Nanobody variants against papillomavirus protein E6

The nanobody covers a patch of papillomavirus protein E6 where a short helix lies beside several strands and loops, presenting hydrocarbon side chains, exposed backbone and a few charges. All structures and outcomes here are computed by a structural model, and none has been verified by measurement.

Target sequence: MEDRFPRSLDDYCKVFQIDIFTLRLPCIFCGFFAGFEDLASFYIKRLSVIWRFNRPYVCCIKCVRHSAIVEREKYCQCSVKCSLLDAVVGKELKDIVIRCILCYGLLDYAEKIDACVSDRLVYLVRGHWRTECRNCVEK

Starting nanobody: QLQLVESGGGLVQAGGSLRLSCTASGSTKLMGWFRQGPGKEREFVAVINVENGNTYYVDSVKGRFTISRDNAKNTLYLQMNSLKSEDTAVYYCAARALYSETDYLYWGKGTRVTVSS

The predicted pose of the binder on its target:
């Protein structure tokens, strides 16, 4: 077995033969065990399991949102209009990974297109691009 | 760690010209210019793709600014013509390192451009 530290929840459950519905992993930030809603969100957002001293951690919804806000405030490098993002990155829009500036959710291609049609700003935070997802843009 | 050093800023009258330079300490994939006005975040001005030479500009500078690069000197240039008062800002050279796995940008310290009326 070459990967002893799986980084996705899918791989984690496969490697350790654990039922996803009984999975209990602590949040790296608050230390509490993530609830089912937290694990579902972590999975849907394709967040990576964090390994510290051979122990696996996830992130709960509340701590992810707090971290996203703090990271933006402290580490934003620049902003770019979405229509110019592909030129600045040197990749097609479909290939640029963008996460929500508020909830850290991955933007799908339709969300990226909507951001560009609306000419919203996209922020570079620690080398990663952020803008609002469809769930956060209205409110 | 990639280091970028800008030069060429100064005071110039509206309608005038300036040429900015930026020398990179290592190999780059993309190089560009951003600018920051008072109380604003850094905003995009122009970029050049090092591999294919393609250039892109923000609309407000198209036809007035030209970005170029001297591969042998690893030096980026911004020729700024027909300068306007709204072009007043600190101009930053930015680059993505050739082998970077993220879109992290390295930044110079900036060079001030002041356009007087």
């Amino acid at each position: 077995m070459e990967d002893r530290f799986p980084r996705s929840l899918d791989d984690y459950c496969k490697v350790f033969q654990i039922d996803i519905f009984t999975l209990r992993l602590p949040c790296i930030f608050c230390g509490f065990f993530a609830g089912f809603e937290d694990l579902a969100s972590f999975y849907i957002k394709r967040l990576s399991v964090i390994w510290r001293f051979n122990r696996p951690y996830v992130c709960c919804i509340k701590c992810v949102r707090h971290s996203a806000i703090v990271e933006r405030e402290k580490y934003c490098q620049c902003s770019v209009k979405c229509s110019l993002l592909d030129a600045v990155v040197g990749k097609e829009l479909k290939d640029i990974v963008i996460r929500c500036i508020l909830c850290y959710g991955l933007l799908d291609y339709a969300e990226k297109i909507d951001a560009c049609v609306s000419d919203r700003l996209v922020y570079l935070v620690r080398g990663h691009w952020r803008t609002e997802c469809r769930n956060c843009v209205e409110k | 760690q990639l280091q970028l050093v800008e030069s060429g800023g100064g005071l110039v009258q509206a309608g005038g010209s300036l040429r900015l330079s930026c020398t990179a300490s290592g190999s780059t994939k993309l190089m560009g210019w951003f600018r920051q006005g008072p109380g604003k975040e850094r905003e995009f001005v122009a970029v050049i793709n090092v591999e294919n030479g393609n250039t892109y500009y923000v609309d407000s500078v198209k036809g007035r600014f030209t970005i170029s690069r001297d591969n042998a000197k690893n030096t980026l240039y911004l020729q700024m013509n027909s300068l306007k008062s709204e072009d007043t800002a600190v101009y930053y050279c930015a680059a993505r390192a050739l082998y970077s796995e993220t879109d992290y940008l390295y930044w110079g310290k900036g060079t001030r451009v002041t356009v007087s009326s």

Numbering is sequential along each chain, not by an antibody scheme. Each round swaps binder residues in the baseline, the best design so far.

Round 1. Q: What does p.Asp103Ile do to the starting design? A: It comes out behind in the prediction. The aspartate hydrogen-bonds to target Trp129 and, backbone to backbone, to Gly127. Isoleucine's hydrocarbon side chain may suit this polar role poorly, but the variant cannot be placed reliably enough to tell.

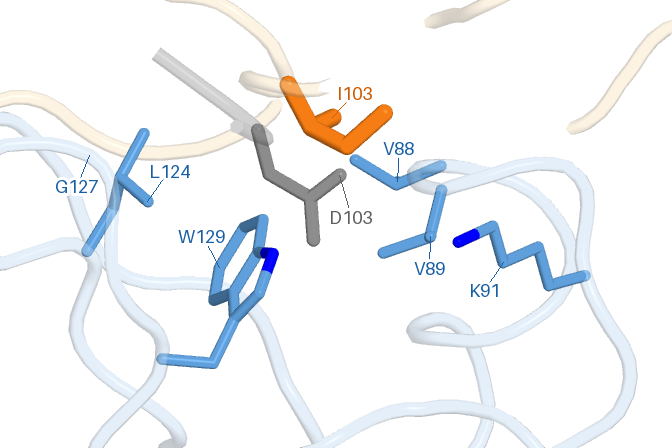
Swap p.Asp103Ile near target Gly127 and Trp129, with the old side chain gray, the new one orange and target residues blue. Here and below, any dashes link polar atoms that lie close in one sampled model; the text follows the consensus of the predictions, so the two can differ.

Round 2. Q: How does p.Asp103Asn compare? A: This too falls behind in the prediction. Asparagine still touches target Trp129 but loses the hydrogen bonds to it and Gly127, and binder Tyr104 leaves that glycine. Since the shape hardly changes, the negative charge probably matters.

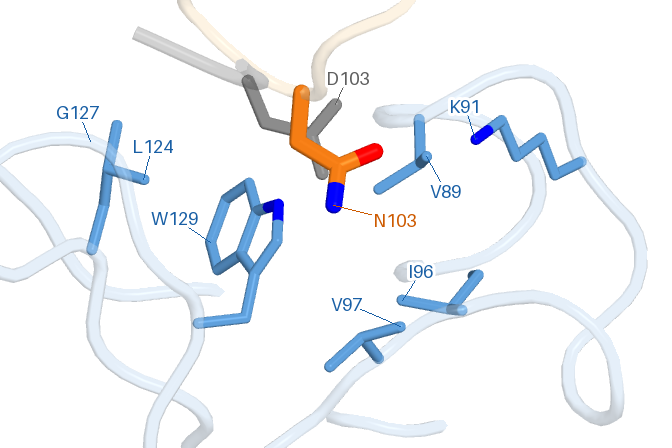
Swap p.Asp103Asn with target Lys91, Gly127 and Trp129.

Round 3. Q: What happens with p.Val47Phe, p.Thr102Tyr and p.Tyr104Glu together? A: The trio comes out ahead in the prediction and becomes the baseline. Position 47 shifts from target Ala87 to Val88, a reasonable hydrophobic partner for a ring. Position 102 lets go of target His128, while 104 keeps target Gly127 but leaves Gln77. Binder Phe44 and Leu105 gain contact with target Val80 and Val88, respectively. Fuller hydrophobic packing may explain the gain, though no single swap can be credited.

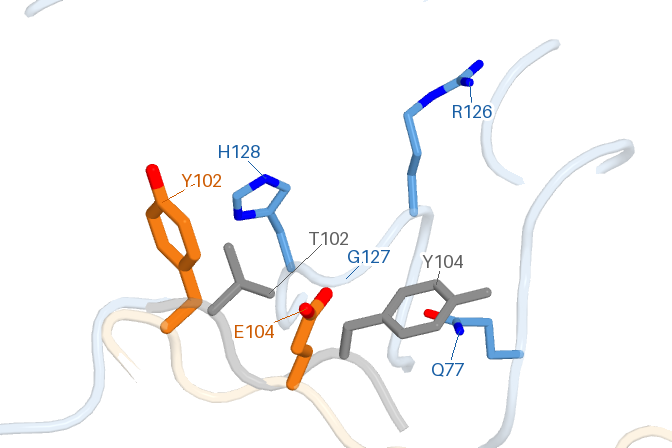
Swaps p.Tyr104Glu and p.Thr102Tyr near target Gln77, Gly127 and His128.

Round 4. Q: How do p.Phe47His, p.Arg96Tyr and p.Asp103Ile fare? A: They land far behind in the prediction, with no dependable placement. In the baseline, binder Arg96 hydrogen-bonds to target Val89's backbone, and binder Asp103 forms a salt bridge with target Lys91. Removing those charges while making the ring at 47 more polar plausibly costs too much.

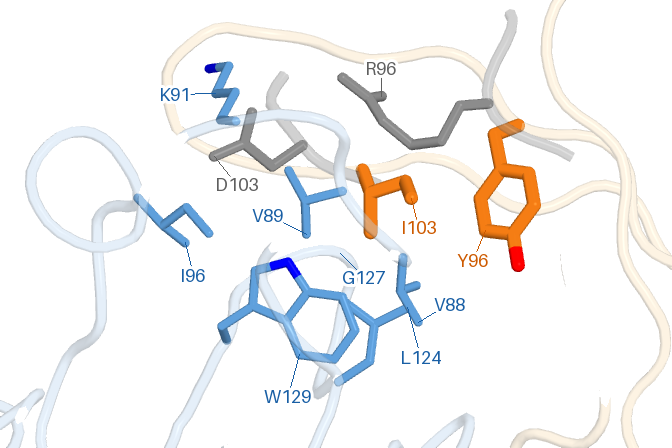
Swaps p.Asp103Ile and p.Arg96Tyr beside target Val89, Lys91 and Trp129.

Round 5. Q: What about p.Tyr56Phe, p.Asp103Leu and p.Leu105Phe? A: The prediction puts them far behind and leaves their geometry uncertain. Leucine cannot pair with the charge of target Lys91, and a rigid ring may fit poorly where binder Leu105 nestles among target Val88, Leu124 and Trp129.

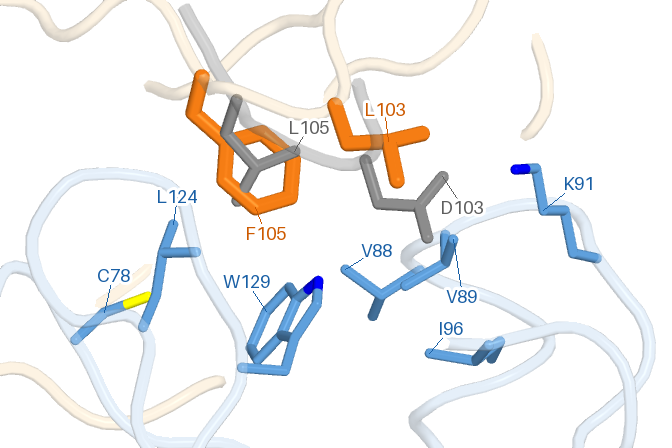
Swaps p.Leu105Phe and p.Asp103Leu among target Lys91, Leu124 and Trp129.

Round 6. Q: Where does p.Phe47Ile leave the design? A: It comes out far behind in the prediction. Isoleucine touches target Ala87 as well as Val88, while binder Leu105 loses Val88 and binder Leu30 gains target Val89. These modest shifts do not explain so large a drop.

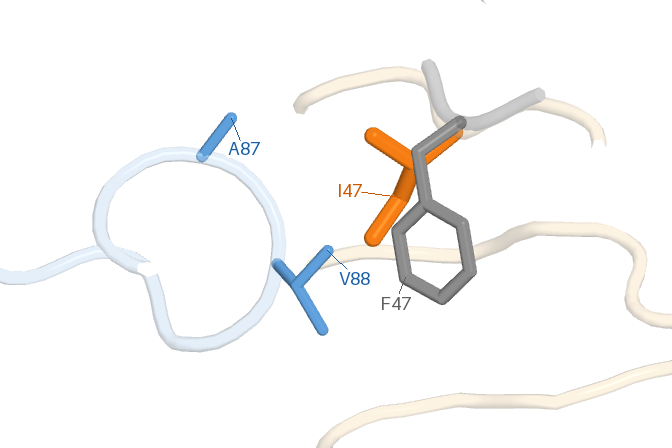
Swap p.Phe47Ile beside target Ala87 and Val88.

Round 7. Q: What follows from p.Leu30Asn, p.Phe47Val and p.Arg96Tyr? A: They come out about level in the prediction, so the baseline stays. Binder Asn30 hydrogen-bonds to target Ala87's backbone and binder Tyr96 to target Trp129, while position 47 returns to Ala87. The new bonds may offset what is lost, including the arginine's backbone bond and binder Asp103's packing against target Val89 and Lys91.

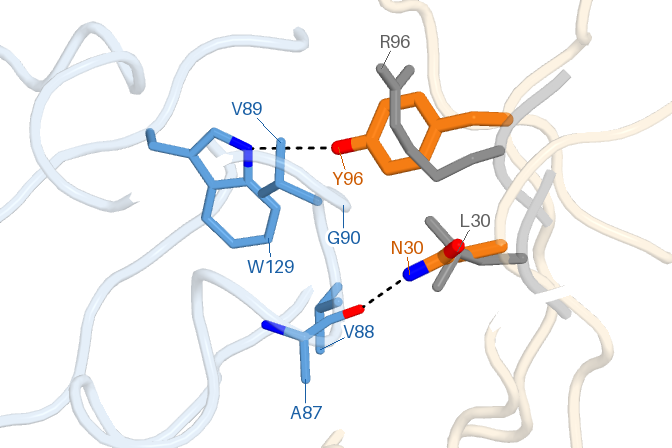
Swaps p.Leu30Asn and p.Arg96Tyr with target Ala87, Val89 and Trp129.

Round 8. Q: What does p.Tyr56Arg change? A: It moves ahead in the prediction and is carried forward as the baseline. Tyrosine only rests against target Ala87. Arginine keeps that contact, reaches target Leu84, hydrogen-bonds to the Ser83 backbone and forms a salt bridge with Asp86. A long hydrocarbon stem with a positive tip seems to suit this partly greasy, partly acidic helix.

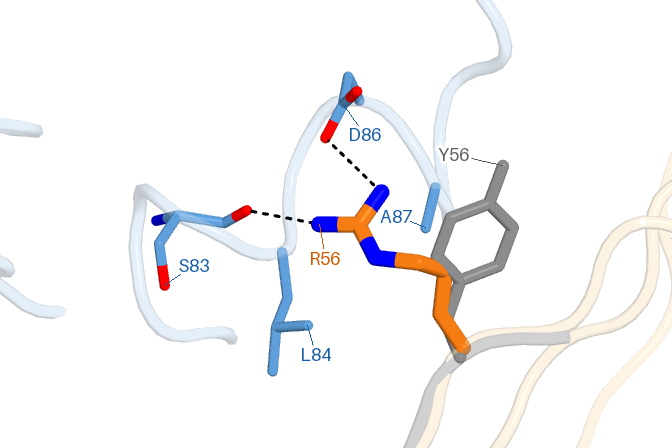
Swap p.Tyr56Arg alongside target Ser83, Leu84, Asp86 and Ala87.

Round 9. Q: How does p.Arg56Lys fare? A: The prediction is roughly a tie, and arginine stays. Lysine still lies against target Leu84 and Ala87, but without the hydrogen bond or salt bridge. Length and positive charge may therefore matter more than those exact bonds.

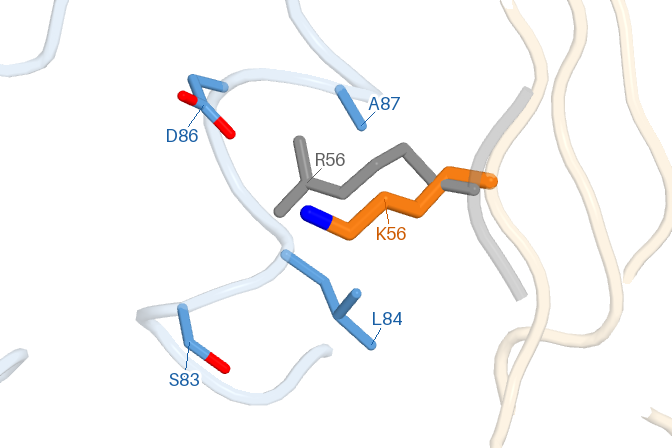
Swap p.Arg56Lys near target Leu84, Asp86 and Ala87.

Round 10. Q: What does p.Arg96Tyr do alone? A: It comes out behind in the prediction. A hydrogen bond to target Val89's backbone gives way to ring contact with Val88. Binder Asp103 also loses its packing against target Val89 and Lys91 and its backbone bond with Trp129, suggesting that arginine helps position it.

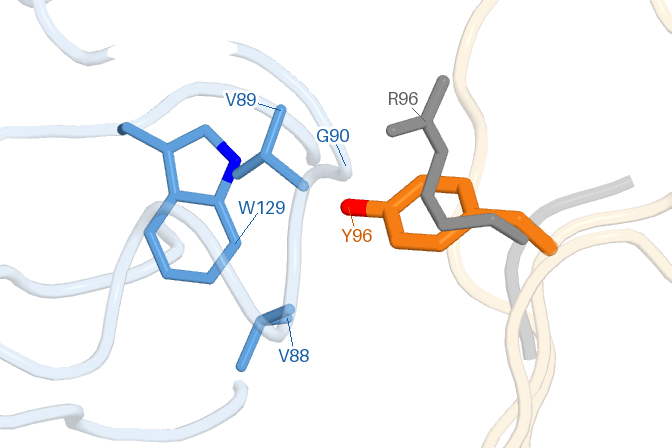
Swap p.Arg96Tyr beside target Val88, Val89 and Trp129.

Round 11. Q: And p.Phe47Val, p.Arg56Tyr and p.Arg96Tyr combined? A: The set finishes behind in the prediction. Positions 47 and 56 both settle on target Ala87, and 96 on target Val89. Simple packing probably fails to repay the arginines' lost backbone bonds and charge.

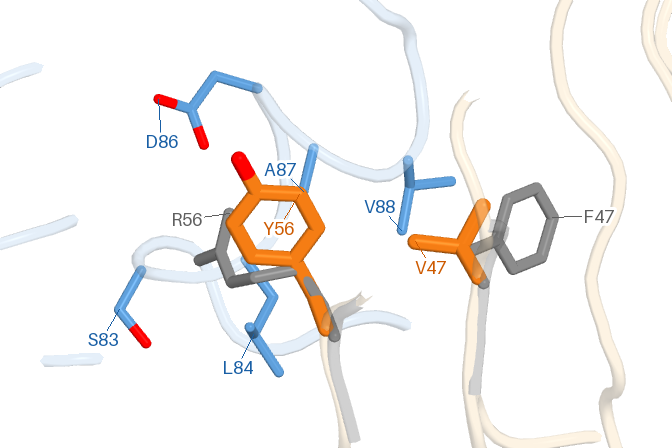
Swaps p.Arg56Tyr and p.Phe47Val with target Asp86, Ala87 and Val88.

Round 12. Q: What comes of p.Arg56Leu, p.Asp103Glu and p.Leu105Ile? A: They fall far behind in the prediction, and no trustworthy pose emerges. The charge facing target Asp86 disappears, the acid near target Lys91 lengthens, and the side chain beside target Leu124 branches differently. Any of these could spoil the fit.

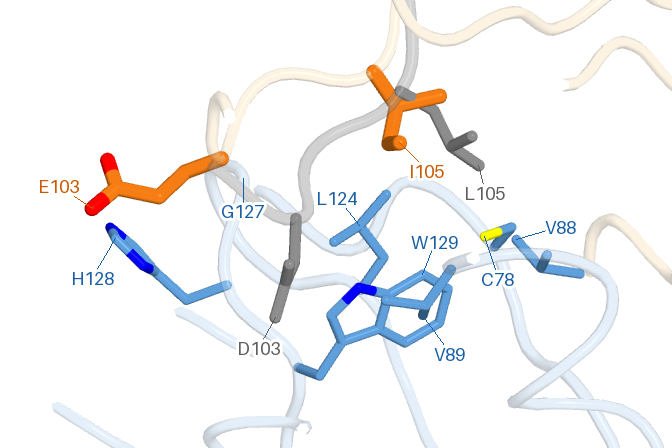
Swaps p.Asp103Glu and p.Leu105Ile, laid onto the earlier design's pose, near target Val88, Leu124 and Trp129.

Round 13. Q: How do p.Phe47Gly, p.Arg96Ser and p.Glu104Ala compare? A: This variant ends far behind in the prediction, its placement unresolved. The swaps shrink residues that meet target Val88, Val89 and Gly127, respectively, so lost reach and coverage are a likely cause.

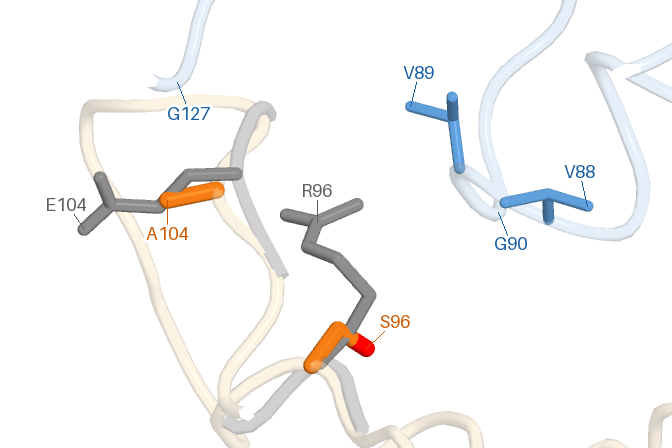
Swaps p.Arg96Ser and p.Glu104Ala near target Val89 and Gly127.

Round 14. Q: What results from p.Arg56Tyr, p.Arg96Tyr and p.Glu104Asn? A: The prediction places them far behind. Both arginines that bond to the target helix's backbone are gone, along with the charge beside target Gly127. The modelled complex is too uncertain to show which loss dominates.

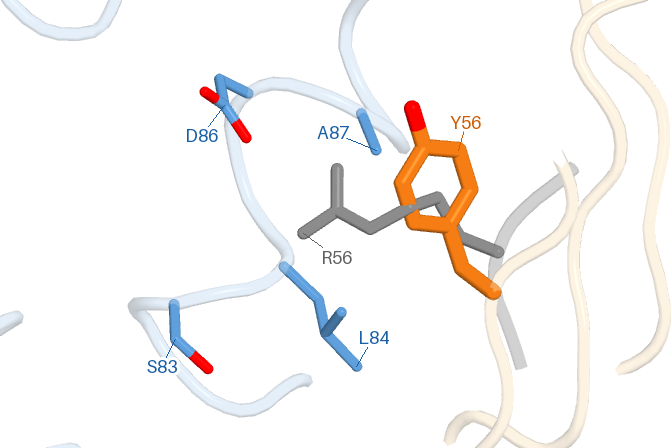
Swap p.Arg56Tyr beside target Ser83, Asp86 and Ala87.

Round 15. Q: What about p.Arg96Glu, p.Asp103Trp and p.Leu105Tyr? A: Together they come out far behind in the prediction. Binder Glu96 only grazes the helix, and binder Trp103 touches target Lys91 without a salt bridge. Binder Tyr105 adds a hydrogen bond to target Val88's backbone, but binder Phe34 loses target Val80 and Val88. The bulkier rings may be displacing existing contacts.

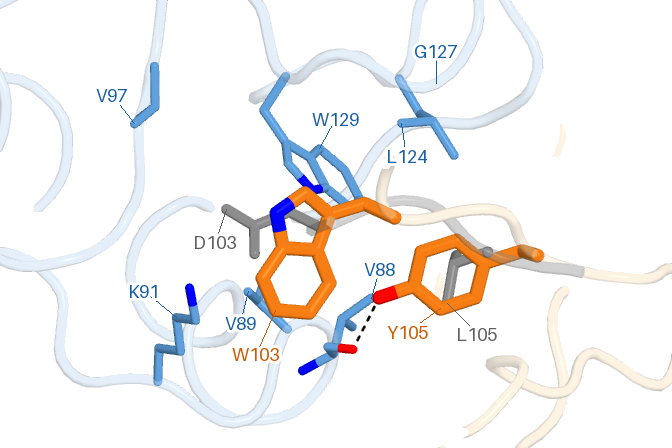
Swaps p.Asp103Trp and p.Leu105Tyr among target Val88, Lys91 and Trp129.

Round 16. Q: What is the effect of p.Phe47Trp? A: It draws about level in the prediction, and phenylalanine is retained. Tryptophan still covers target Val88 and adds hydrogen bonding to the Ala87 and Val88 backbone. In a possible trade-off, binder Phe34 loses Val88 and binder Arg56 loses its salt bridge.

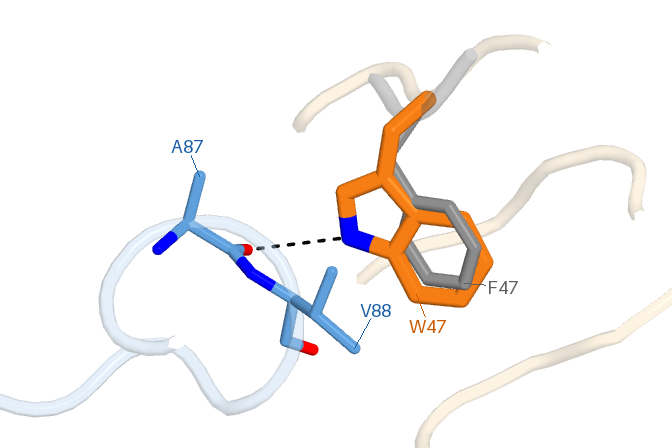
Swap p.Phe47Trp next to target Ala87 and Val88.

Round 17. Q: How do p.Arg56Tyr, p.Arg96Tyr and p.Tyr102Asp fare? A: They drop far behind in the prediction. The new tyrosines touch target Ala87 and Val89 without the arginines' polar bonds, and binder Phe34 loses target Val80 and Val88. Neither residue at 102 holds a stable contact, so its share in the drop is unclear.

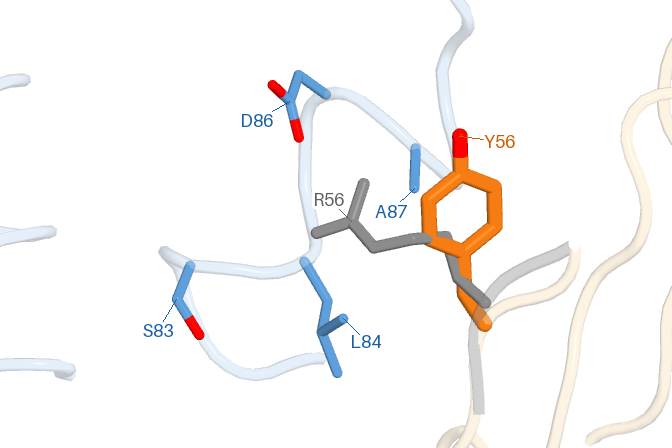
Swap p.Arg56Tyr with target Leu84, Asp86 and Ala87.

Round 18. Q: What does p.Leu30Thr do? A: The prediction is essentially unchanged, and the baseline stands. Where leucine only brushes the helix's end, threonine touches target Val88 and hydrogen-bonds to its backbone. Binder Phe34 loses that valine and binder Arg96 sits near the like charge of target Lys91, perhaps cancelling the gain.

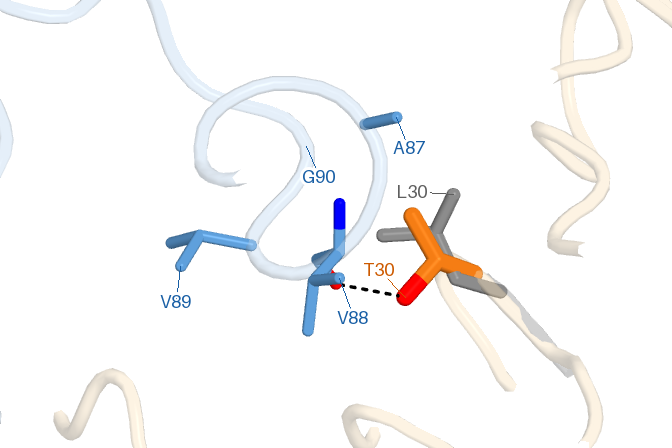
Swap p.Leu30Thr near target Ala87, Val88, Val89 and Gly90.

The best design overall is that of round 8, carrying p.Val47Phe, p.Tyr56Arg, p.Thr102Tyr and p.Tyr104Glu. It comes out far ahead of the start in the prediction, with moderate confidence in its interface.

Final nanobody: QLQLVESGGGLVQAGGSLRLSCTASGSTKLMGWFRQGPGKEREFVAFINVENGNTRYVDSVKGRFTISRDNAKNTLYLQMNSLKSEDTAVYYCAARALYSEYDELYWGKGTRVTVSS

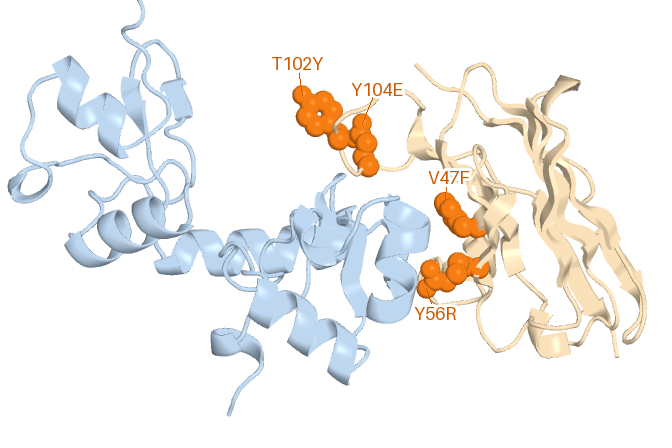
The whole final complex, target pale blue and binder pale orange, with side chains that differ from the start as orange spheres.

The predictions favor a hydrophobic core, with binder Phe34, Phe44, Phe47, Leu105 and Trp107 covering target Cys78, Val80, Leu84, Val88 and Leu124. Beside it, binder Glu41 pairs with target Arg72, and binder Arg42 bonds backbone to backbone with target Ser79, though neither position is varied. Position 47 does best with phenylalanine or tryptophan.

Around that core, the predictions favor a long positive side chain at binder 56 near target Asp86, arginine at 96 for target Val89's backbone, and aspartate at 103 beside target Lys91 and Trp129. Position 30 tolerates threonine. They disfavor isoleucine at 47, a neutral residue at 103 and tyrosine alone at 96. Replacing binder Leu105 also looks risky, although it is only tried alongside changes at 103. An added hydrogen bond may bring no predicted gain when neighboring contacts are lost with it.